# Antibody replacements against asparaginyl-tRNA synthetase

The target was asparaginyl-tRNA synthetase from Gammaproteobacteria: MSVVPVADVLQGRVAVDSEVTVRGWVRTRRDSKAGISFLAVYDGSCFDPVQAVINNSLPNYNEDVLRLTTGCSVIVTGKVVASPGQGQSFEIQATTVEVTGWVEDPDNLSDGGKTPQYRISA

The starting antibody Fv was: VH: QVQLVQSGAEVKKPGASVKVSCKASGYTFTDYYMHWVRQAPGQGLEWMGYISPRNGGTSYHQNFKDRVTMTRDTSISTAYMELSRLRSDDTAVYYCARMMYDGSLRGGMDIWGQGTTVTVSS VL: DIVMSQSPSSLSASVGDRVTITCKSSQSIYQDFLGLNYLAWYQQKPGKSPKLLIYWASILDSGVPDRFSGSGSGTDFTLTISSLQPEDFATYYCQQSYTGTTFGQGTKLEIK

Modelled complex:
Amino acid sequence: MSVVPVADVLQGRVAVDSEVTVRGWVRTRRDSKAGISFLAVYDGSCFDPVQAVINNSLPNYNEDVLRLTTGCSVIVTGKVVASPGQGQSFEIQATTVEVTGWVEDPDNLSDGGKTPQYRISA
Amino acid sequence: QVQLVQSGAEVKKPGASVKVSCKASGYTFTDYYMHWVRQAPGQGLEWMGYISPRNGGTSYHQNFKDRVTMTRDTSISTAYMELSRLRSDDTAVYYCARMMYDGSLRGGMDIWGQGTTVTVSS
Amino acid sequence: DIVMSQSPSSLSASVGDRVTITCKSSQSIYQDFLGLNYLAWYQQKPGKSPKLLIYWASILDSGVPDRFSGSGSGTDFTLTISSLQPEDFATYYCQQSYTGTTFGQGTKLEIK
């Protein structure tokens, strides 16, 4: 299992089609009507998140992935792929998503708000 | 409200250049690829290329590769398409359009600008 | 380029009719990992920008009436209007986004 910084994936320093693991925090989650979700995952290695593409066939999709909110911490393992065309972007086709930290229910936050907490690895 | 507002109509001589602007509002400009599509009078839709607003990377259709330049200014959420060495058959309505998803999901072009008429006549 | 061929080039139909427009790609536009076809359908009325109807071959965009439906996979795709309404007079385009982007040549739908 090769754990790499988000920056390495985004800058093309990880070979396309290789399997990698990234550790970080959820910036956003977008769900599609086709049962596919994107997690924007960031760490302390750069400003930009990497996109993890997650199919609903993942065993914990409903129990974990669909519950992820901004600030949750995750470990994502998957295959690095490049977008077609010039000015490539890189993303991860996720094979596992492990949640290592949940953001508490906003209704139960001690500060009375919906403020997600962020952690930066390093 | 999500919208794309394009610059006004242009009349050009053969051999000149035209630069069309497309200002985005109501959404995060850097999260979505911007496509350019043109339509000659009475004709169908012709894809010209796209730009990633996040990193400025581009992909151009072969027919325009030598004459088109797509850029963006993220500080004002604006994409640009410049077409050089204009010919009379470049007379068309030029559209910017947002792709629903960046990366491998794509989807469709869910938001279109109003179009910019470019007329090339001697 | 992947060529997108639409059929028919034009048709006339009456309000209430079921209308079918086909689109064929010169090669498969199915993405195996995602299980998606990179196929979209657009409606364009004269003087207006195109409007997205359907993406991923079969998913209706928000606000699109459910009389519109899309089907097909791989190379063969169909747009269906189950009961034609007067506001459906338009030109319809299919579009692939598997490699680059290509539009079909369009199908002009006229209401009798």

All structures were computer models, and the binding outcomes drawn from them were predictions rather than measurements.

## CDR-H3 and the light-chain loops

The first candidate, H:R106M/L:L36S, was expected to be a far weaker binder than the starting design, which served as the template. (H: and L: mark the antibody's heavy and light chains, each numbered sequentially; target residues carry no prefix.) H:Arg106 in CDR-H3 had rested against Pro84, and L:Leu36 in CDR-L1 against Ile36. The candidate could not be placed reliably, though a small, polar serine would plausibly be a poor partner for isoleucine.

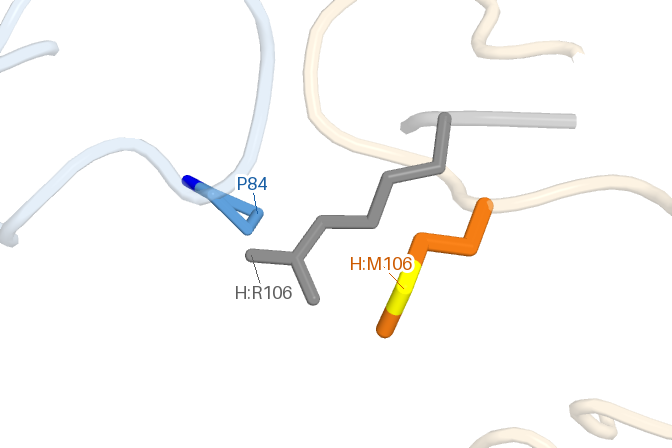
H:R106M beside Pro84, with the old side chain gray, the new one orange and the target blue. Only one of the repeated predictions is pictured each time, with dashes for its possible hydrogen bonds; the text follows the consensus of the predictions, so the two can differ.

L:F33L/L:I59W was expected to hurt badly. L:Phe33 in CDR-L1 had lain against Gln93, and L:Ile59 in CDR-L2 against Lys33. No dependable complex emerged, so either the lost ring or the added tryptophan bulk could have been responsible.

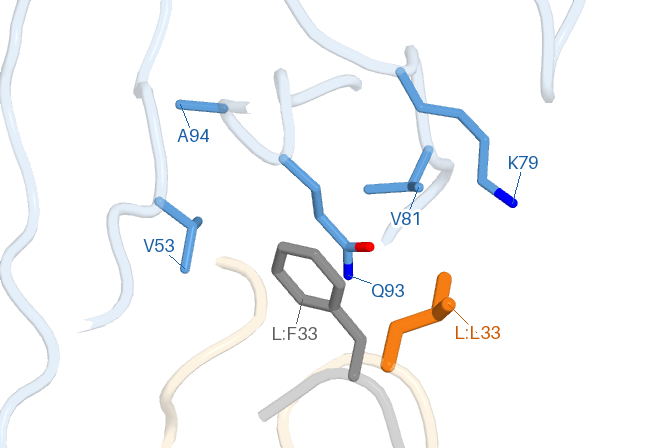
L:F33L near the target's Val53, Val81 and Gln93.

With H:R106E/L:I59V, predicted binding was about unchanged, and the template was kept. Glutamate gave up Pro84, and the shorter valine only grazed Lys33. The antibody shifted, and H:Ser104 traded its hydrogen bonds to Glu91 for contact with Phe38, while H:Asp102 bonded to the Lys33 backbone. Gains may have offset losses.

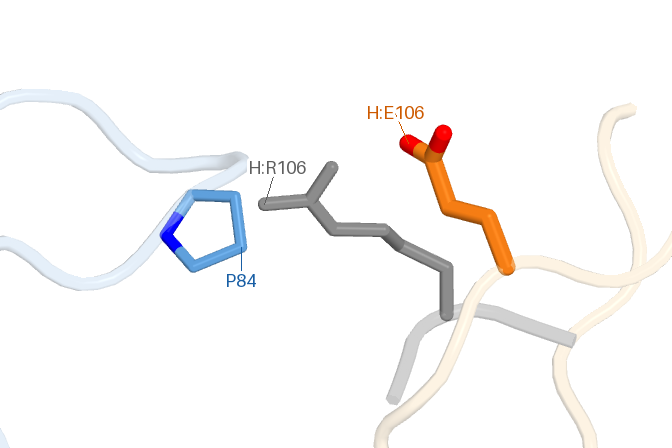
H:R106E beside the target's Pro84.

H:S104Y/L:W56E was expected to give a much weaker binder. H:Ser104 had hydrogen-bonded to Glu91, while L:Trp56 in CDR-L2 had covered Ser32 and Ala34. The new arrangement was uncertain, but tyrosine may have crowded the serine's site, and charged glutamate could hardly imitate tryptophan's broad face.

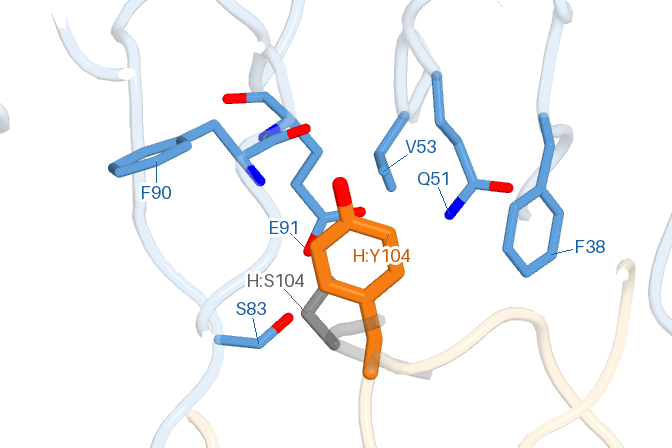
H:S104Y overlaid on the template's pose, near the target's Phe38, Gln51 and Glu91.

## Around Phe38, Pro84 and Gln93

H:D102E/L:Q31Y was expected to be a stronger binder and became the template. Both original residues had only skimmed the target. Longer by one carbon, H:Glu102 in CDR-H3 reached Phe38, which H:Tyr101 released. In CDR-L1, L:Tyr31 lay against Pro84 and hydrogen-bonded to Gln93, and L:Tyr38 and L:Tyr98 also met Pro84. Aromatic rings pair well with proline, which suggested a reason for the gain, although neither replacement was tested alone.

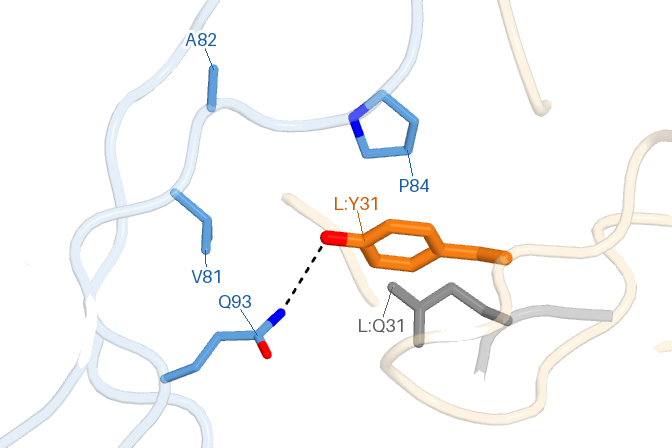
L:Q31Y beside the target's Pro84 and Gln93.

H:S104N/L:F33R was expected to hurt greatly relative to this new template. It altered both the serine bonded to Glu91 and the ring against Gln93, leaving no trustworthy pose. Asparagine may have misfitted the serine's hydrogen bonds, or flexible, charged arginine may have stood in poorly for the ring.

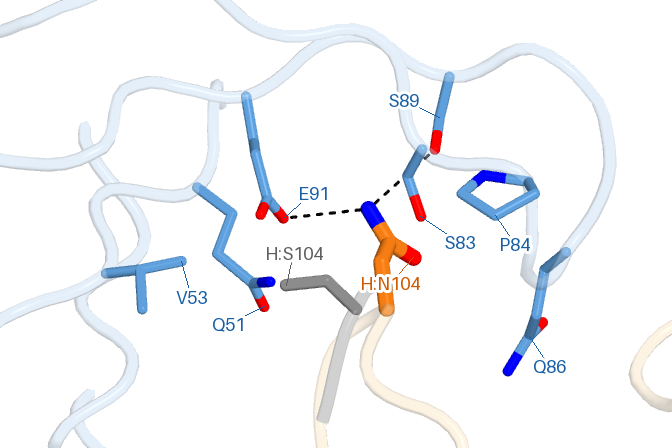
H:S104N near the target's Gln51, Pro84 and Glu91.

For H:L105S/H:R106W, the expected effect was roughly neutral, so the template stayed. Serine kept the leucine's contact with Phe38 but lost Ile36. Tryptophan met Gln86, whereas arginine had touched Pro84 and bonded to its backbone. As the antibody moved, heavy-chain contacts with Arg30 disappeared, perhaps balanced by new light-chain hydrogen bonds to Glu91 and Asn55.

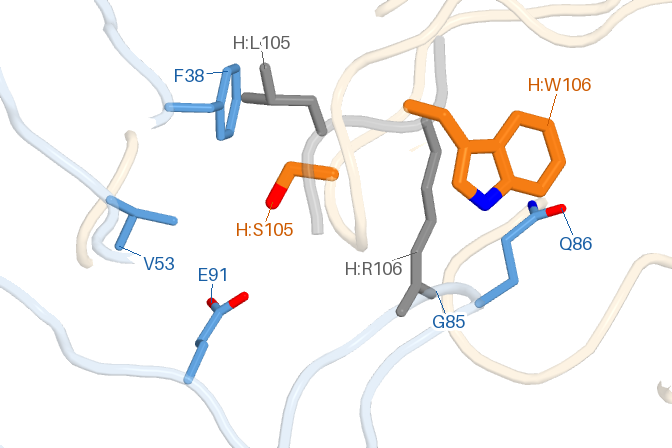
H:L105S/H:R106W near the target's Phe38 and Gln86, with the template overlaid on the new pose.

## Lys33, Ile36 and the surrounding surface

L:Y55W/L:L60P was expected to be a far weaker binder. Framework residue L:Tyr55 and CDR-L2 residue L:Leu60 had both brushed Lys33; proline still did, but tryptophan found no consistent partner. Elsewhere, hydrogen bonds to Arg30 and the packing of H:Arg106 against Pro84 were lost. Proline's rigid backbone or tryptophan's size may have disturbed the wider fit.

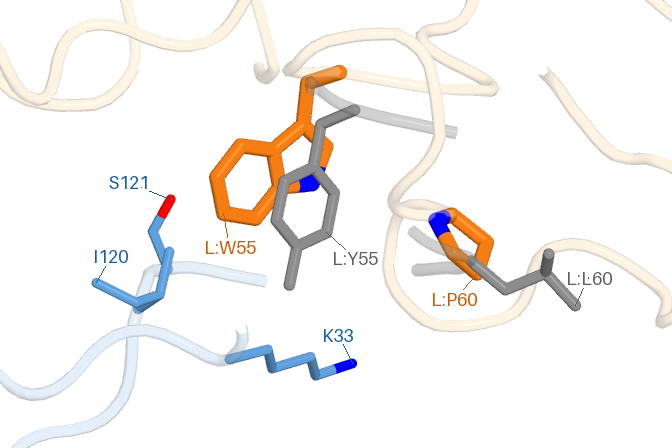
L:Y55W/L:L60P with the target's Lys33, Ile120 and Ser121.

H:E102V/L:L36Y was expected to hurt severely. The template's residues had met Phe38 and Ile36, respectively, and their successors could not be located with confidence. Branched valine may have lacked glutamate's reach, or tyrosine may have overfilled the leucine's space.

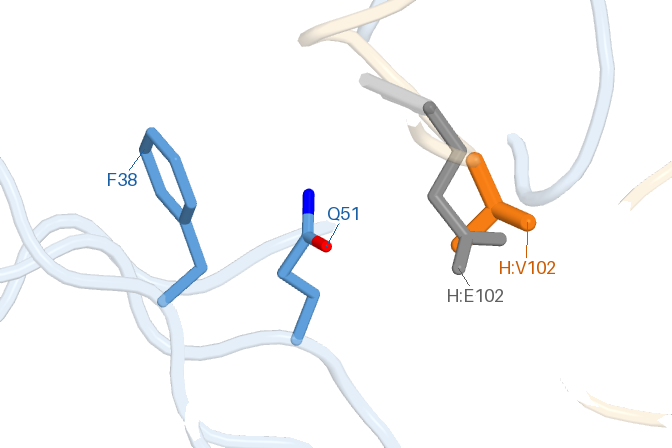
H:E102V beside the target's Phe38 and Gln51.

From H:R54F/L:Y31S, a much weaker binder was expected. H:Arg54 in CDR-H2 had made only glancing contact with Phe47, Asp48 and Pro49, whereas L:Tyr31 had engaged Pro84 and Gln93. Serine was probably too short to span that pair, but with no reliable pose, the phenylalanine could not be excluded as a cause.

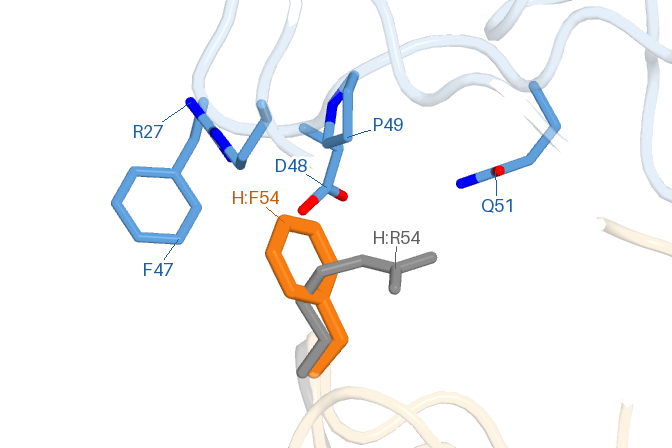
H:R54F overlaid on the template's pose, near the target's Phe47, Asp48 and Pro49.

H:L105V/L:F33Y was expected to hurt heavily and yielded no settled complex. Valine shortened a side chain that had touched Ile36 and Phe38, while tyrosine added a hydroxyl to the ring against Gln93. Such modest chemical changes suggested a close fit at one or both sites.

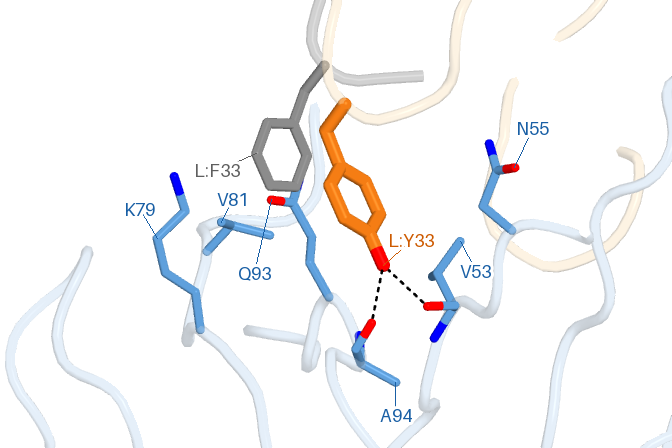
L:F33Y near the target's Val53, Asn55 and Gln93.

## The Pro84–Gln86 loop

H:R106W/L:F33D was expected to be a weaker binder. Tryptophan lay against Gly85 in place of arginine's hold on Pro84, aspartate scarcely reached Gln93, and some Arg30 contacts vanished. Since the same tryptophan had appeared in a neutral candidate, suspicion fell on the aspartate, although the differing companion replacements prevented a firm conclusion.

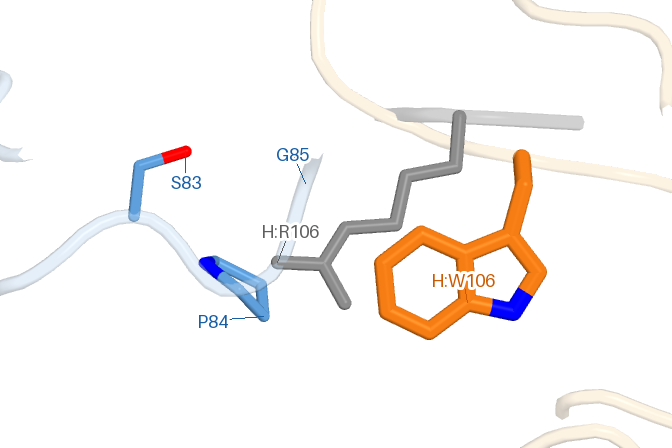
H:R106W beside the target's Ser83, Pro84 and Gly85.

H:R106E/L:T99K was expected to hurt. L:Thr99 in CDR-L3 had touched Gly85 and bonded to the Gln86 backbone, while lysine made no lasting contact. H:Glu106 left Pro84 and took over those roles, and other heavy-chain residues joined the loop. This apparently failed to make up for the losses, which included contacts with Arg30 and Glu91.

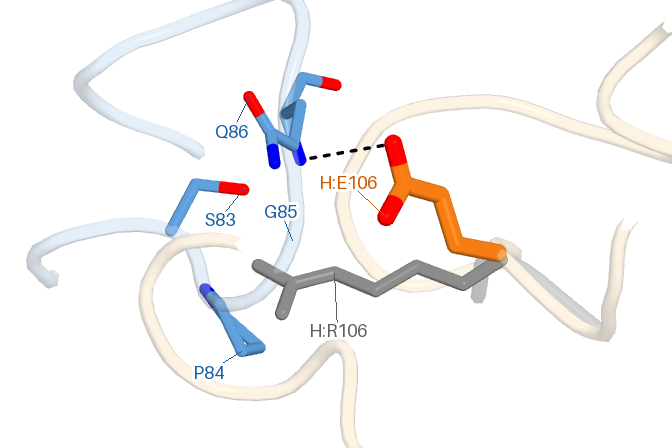
H:R106E beside the target's Pro84, Gly85 and Gln86.

H:R106Y/L:Y38L was expected to be a far stronger binder and became the template. H:Tyr106 kept contact with Pro84, added Phe38 and Glu91, and hydrogen-bonded to Glu91. In CDR-L1, the smaller L:Leu38 still touched Pro84. The antibody shifted, bringing H:Tyr50 to Gln86, L:Tyr31 to Glu91 and L:Trp56 to Phe38, while giving up bonds from its backbone to Arg30 and Glu91. Tyrosine plausibly suited this mixed surface by offering a ring to the nonpolar residues and a hydroxyl to the carboxylate, but its contribution could not be separated from the leucine's.

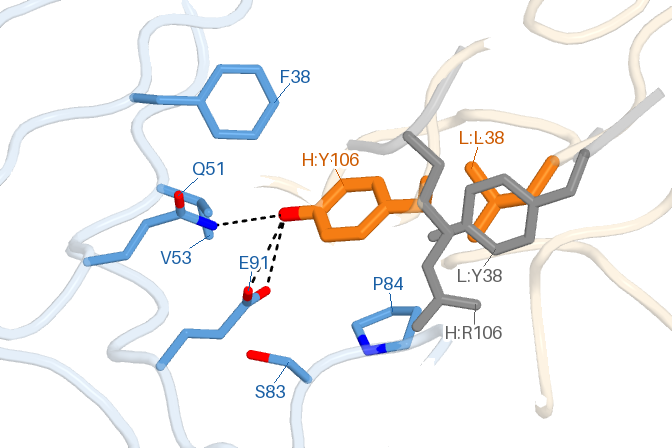
H:R106Y/L:Y38L with the target's Phe38, Pro84 and Glu91.

## The strands bearing Phe38 and Val53

L:F33A/L:W56H was expected to hurt greatly. In the updated template, L:Phe33 lay against Val53 and Gln93 and bonded through its backbone to Asn55, while L:Trp56 covered Ser32, Ala34 and Phe38. Shrinking both probably removed too much packing surface, though the model gave no clear placement.

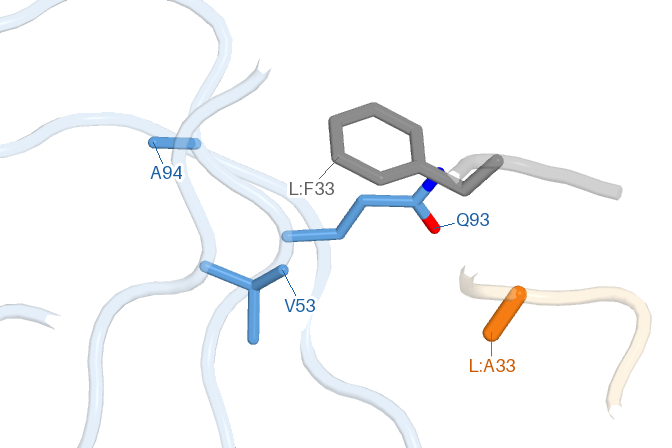
L:F33A near the target's Val53, Gln93 and Ala94.

With H:S104G/H:Y106R, a far weaker binder was expected. The serine had touched Phe38, and the tyrosine had bridged Phe38, Pro84 and Glu91. The new contacts were unresolved. The outcome was consistent with an important tyrosine, but glycine might also have loosened CDR-H3.

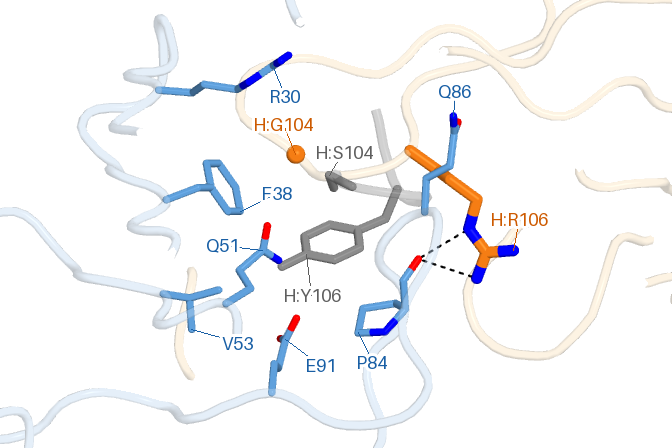
H:S104G/H:Y106R with the target's Phe38, Pro84 and Glu91.

H:R54S/L:F33L was expected to hurt badly and produced no credible pose. Serine removed a positive charge near the similarly charged Arg27, which in principle should have eased repulsion. Leucine removed the ring against Val53 and Gln93, making it the likelier, though unproven, cause.

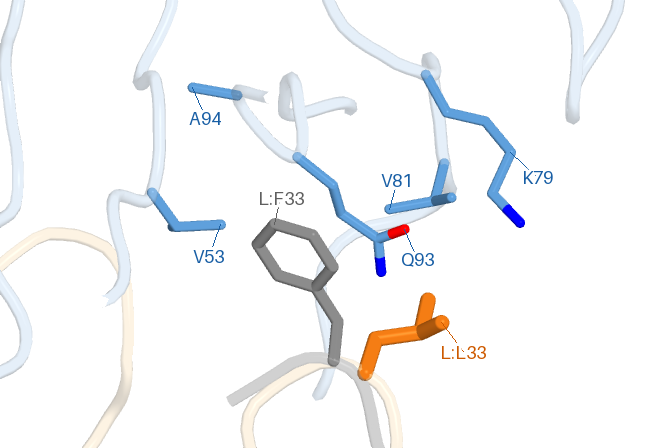
L:F33L overlaid on the template's pose, near the target's Val53, Val81 and Gln93.

## The whole interface

The best design carried H:D102E/H:R106Y/L:Q31Y/L:Y38L, had a confidently modeled interface, and was expected to be a far stronger binder than the start: VH: QVQLVQSGAEVKKPGASVKVSCKASGYTFTDYYMHWVRQAPGQGLEWMGYISPRNGGTSYHQNFKDRVTMTRDTSISTAYMELSRLRSDDTAVYYCARMMYEGSLYGGMDIWGQGTTVTVSS VL: DIVMSQSPSSLSASVGDRVTITCKSSQSIYYDFLGLNLLAWYQQKPGKSPKLLIYWASILDSGVPDRFSGSGSGTDFTLTISSLQPEDFATYYCQQSYTGTTFGQGTKLEIK

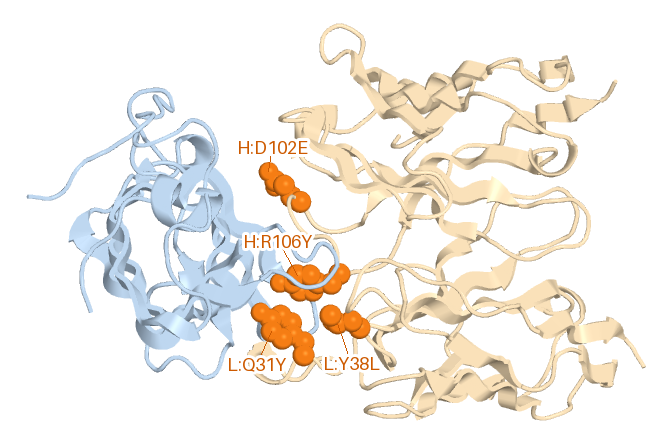
The final complex, with the target pale blue, the antibody pale orange and side chains differing from the start as orange spheres.

The predictions favored aromatic side chains across Phe38, Pro84 and the neighboring strands, with hydroxyls where hydrogen bonds were available. H:Tyr106 and L:Tyr31 both met Pro84 and bonded to Glu91, while L:Phe33 covered Val53 and Gln93, and L:Trp56 spanned Ser32, Ala34 and Phe38. Alongside them were nonpolar L:Leu38 at Pro84, small H:Ser104 at Phe38, and long H:Glu102, which ended up against Thr28 and Arg30.

The predictions disfavored shrinking L:Tyr31 or L:Trp56, and replacing H:Ser104 or L:Leu36. Every candidate that altered L:Phe33 was expected to be weaker, even with tyrosine there. Because all replacements came in pairs, these preferences remained inferences, but they pointed toward keeping those residues and engaging Phe38, Pro84 and Glu91 together.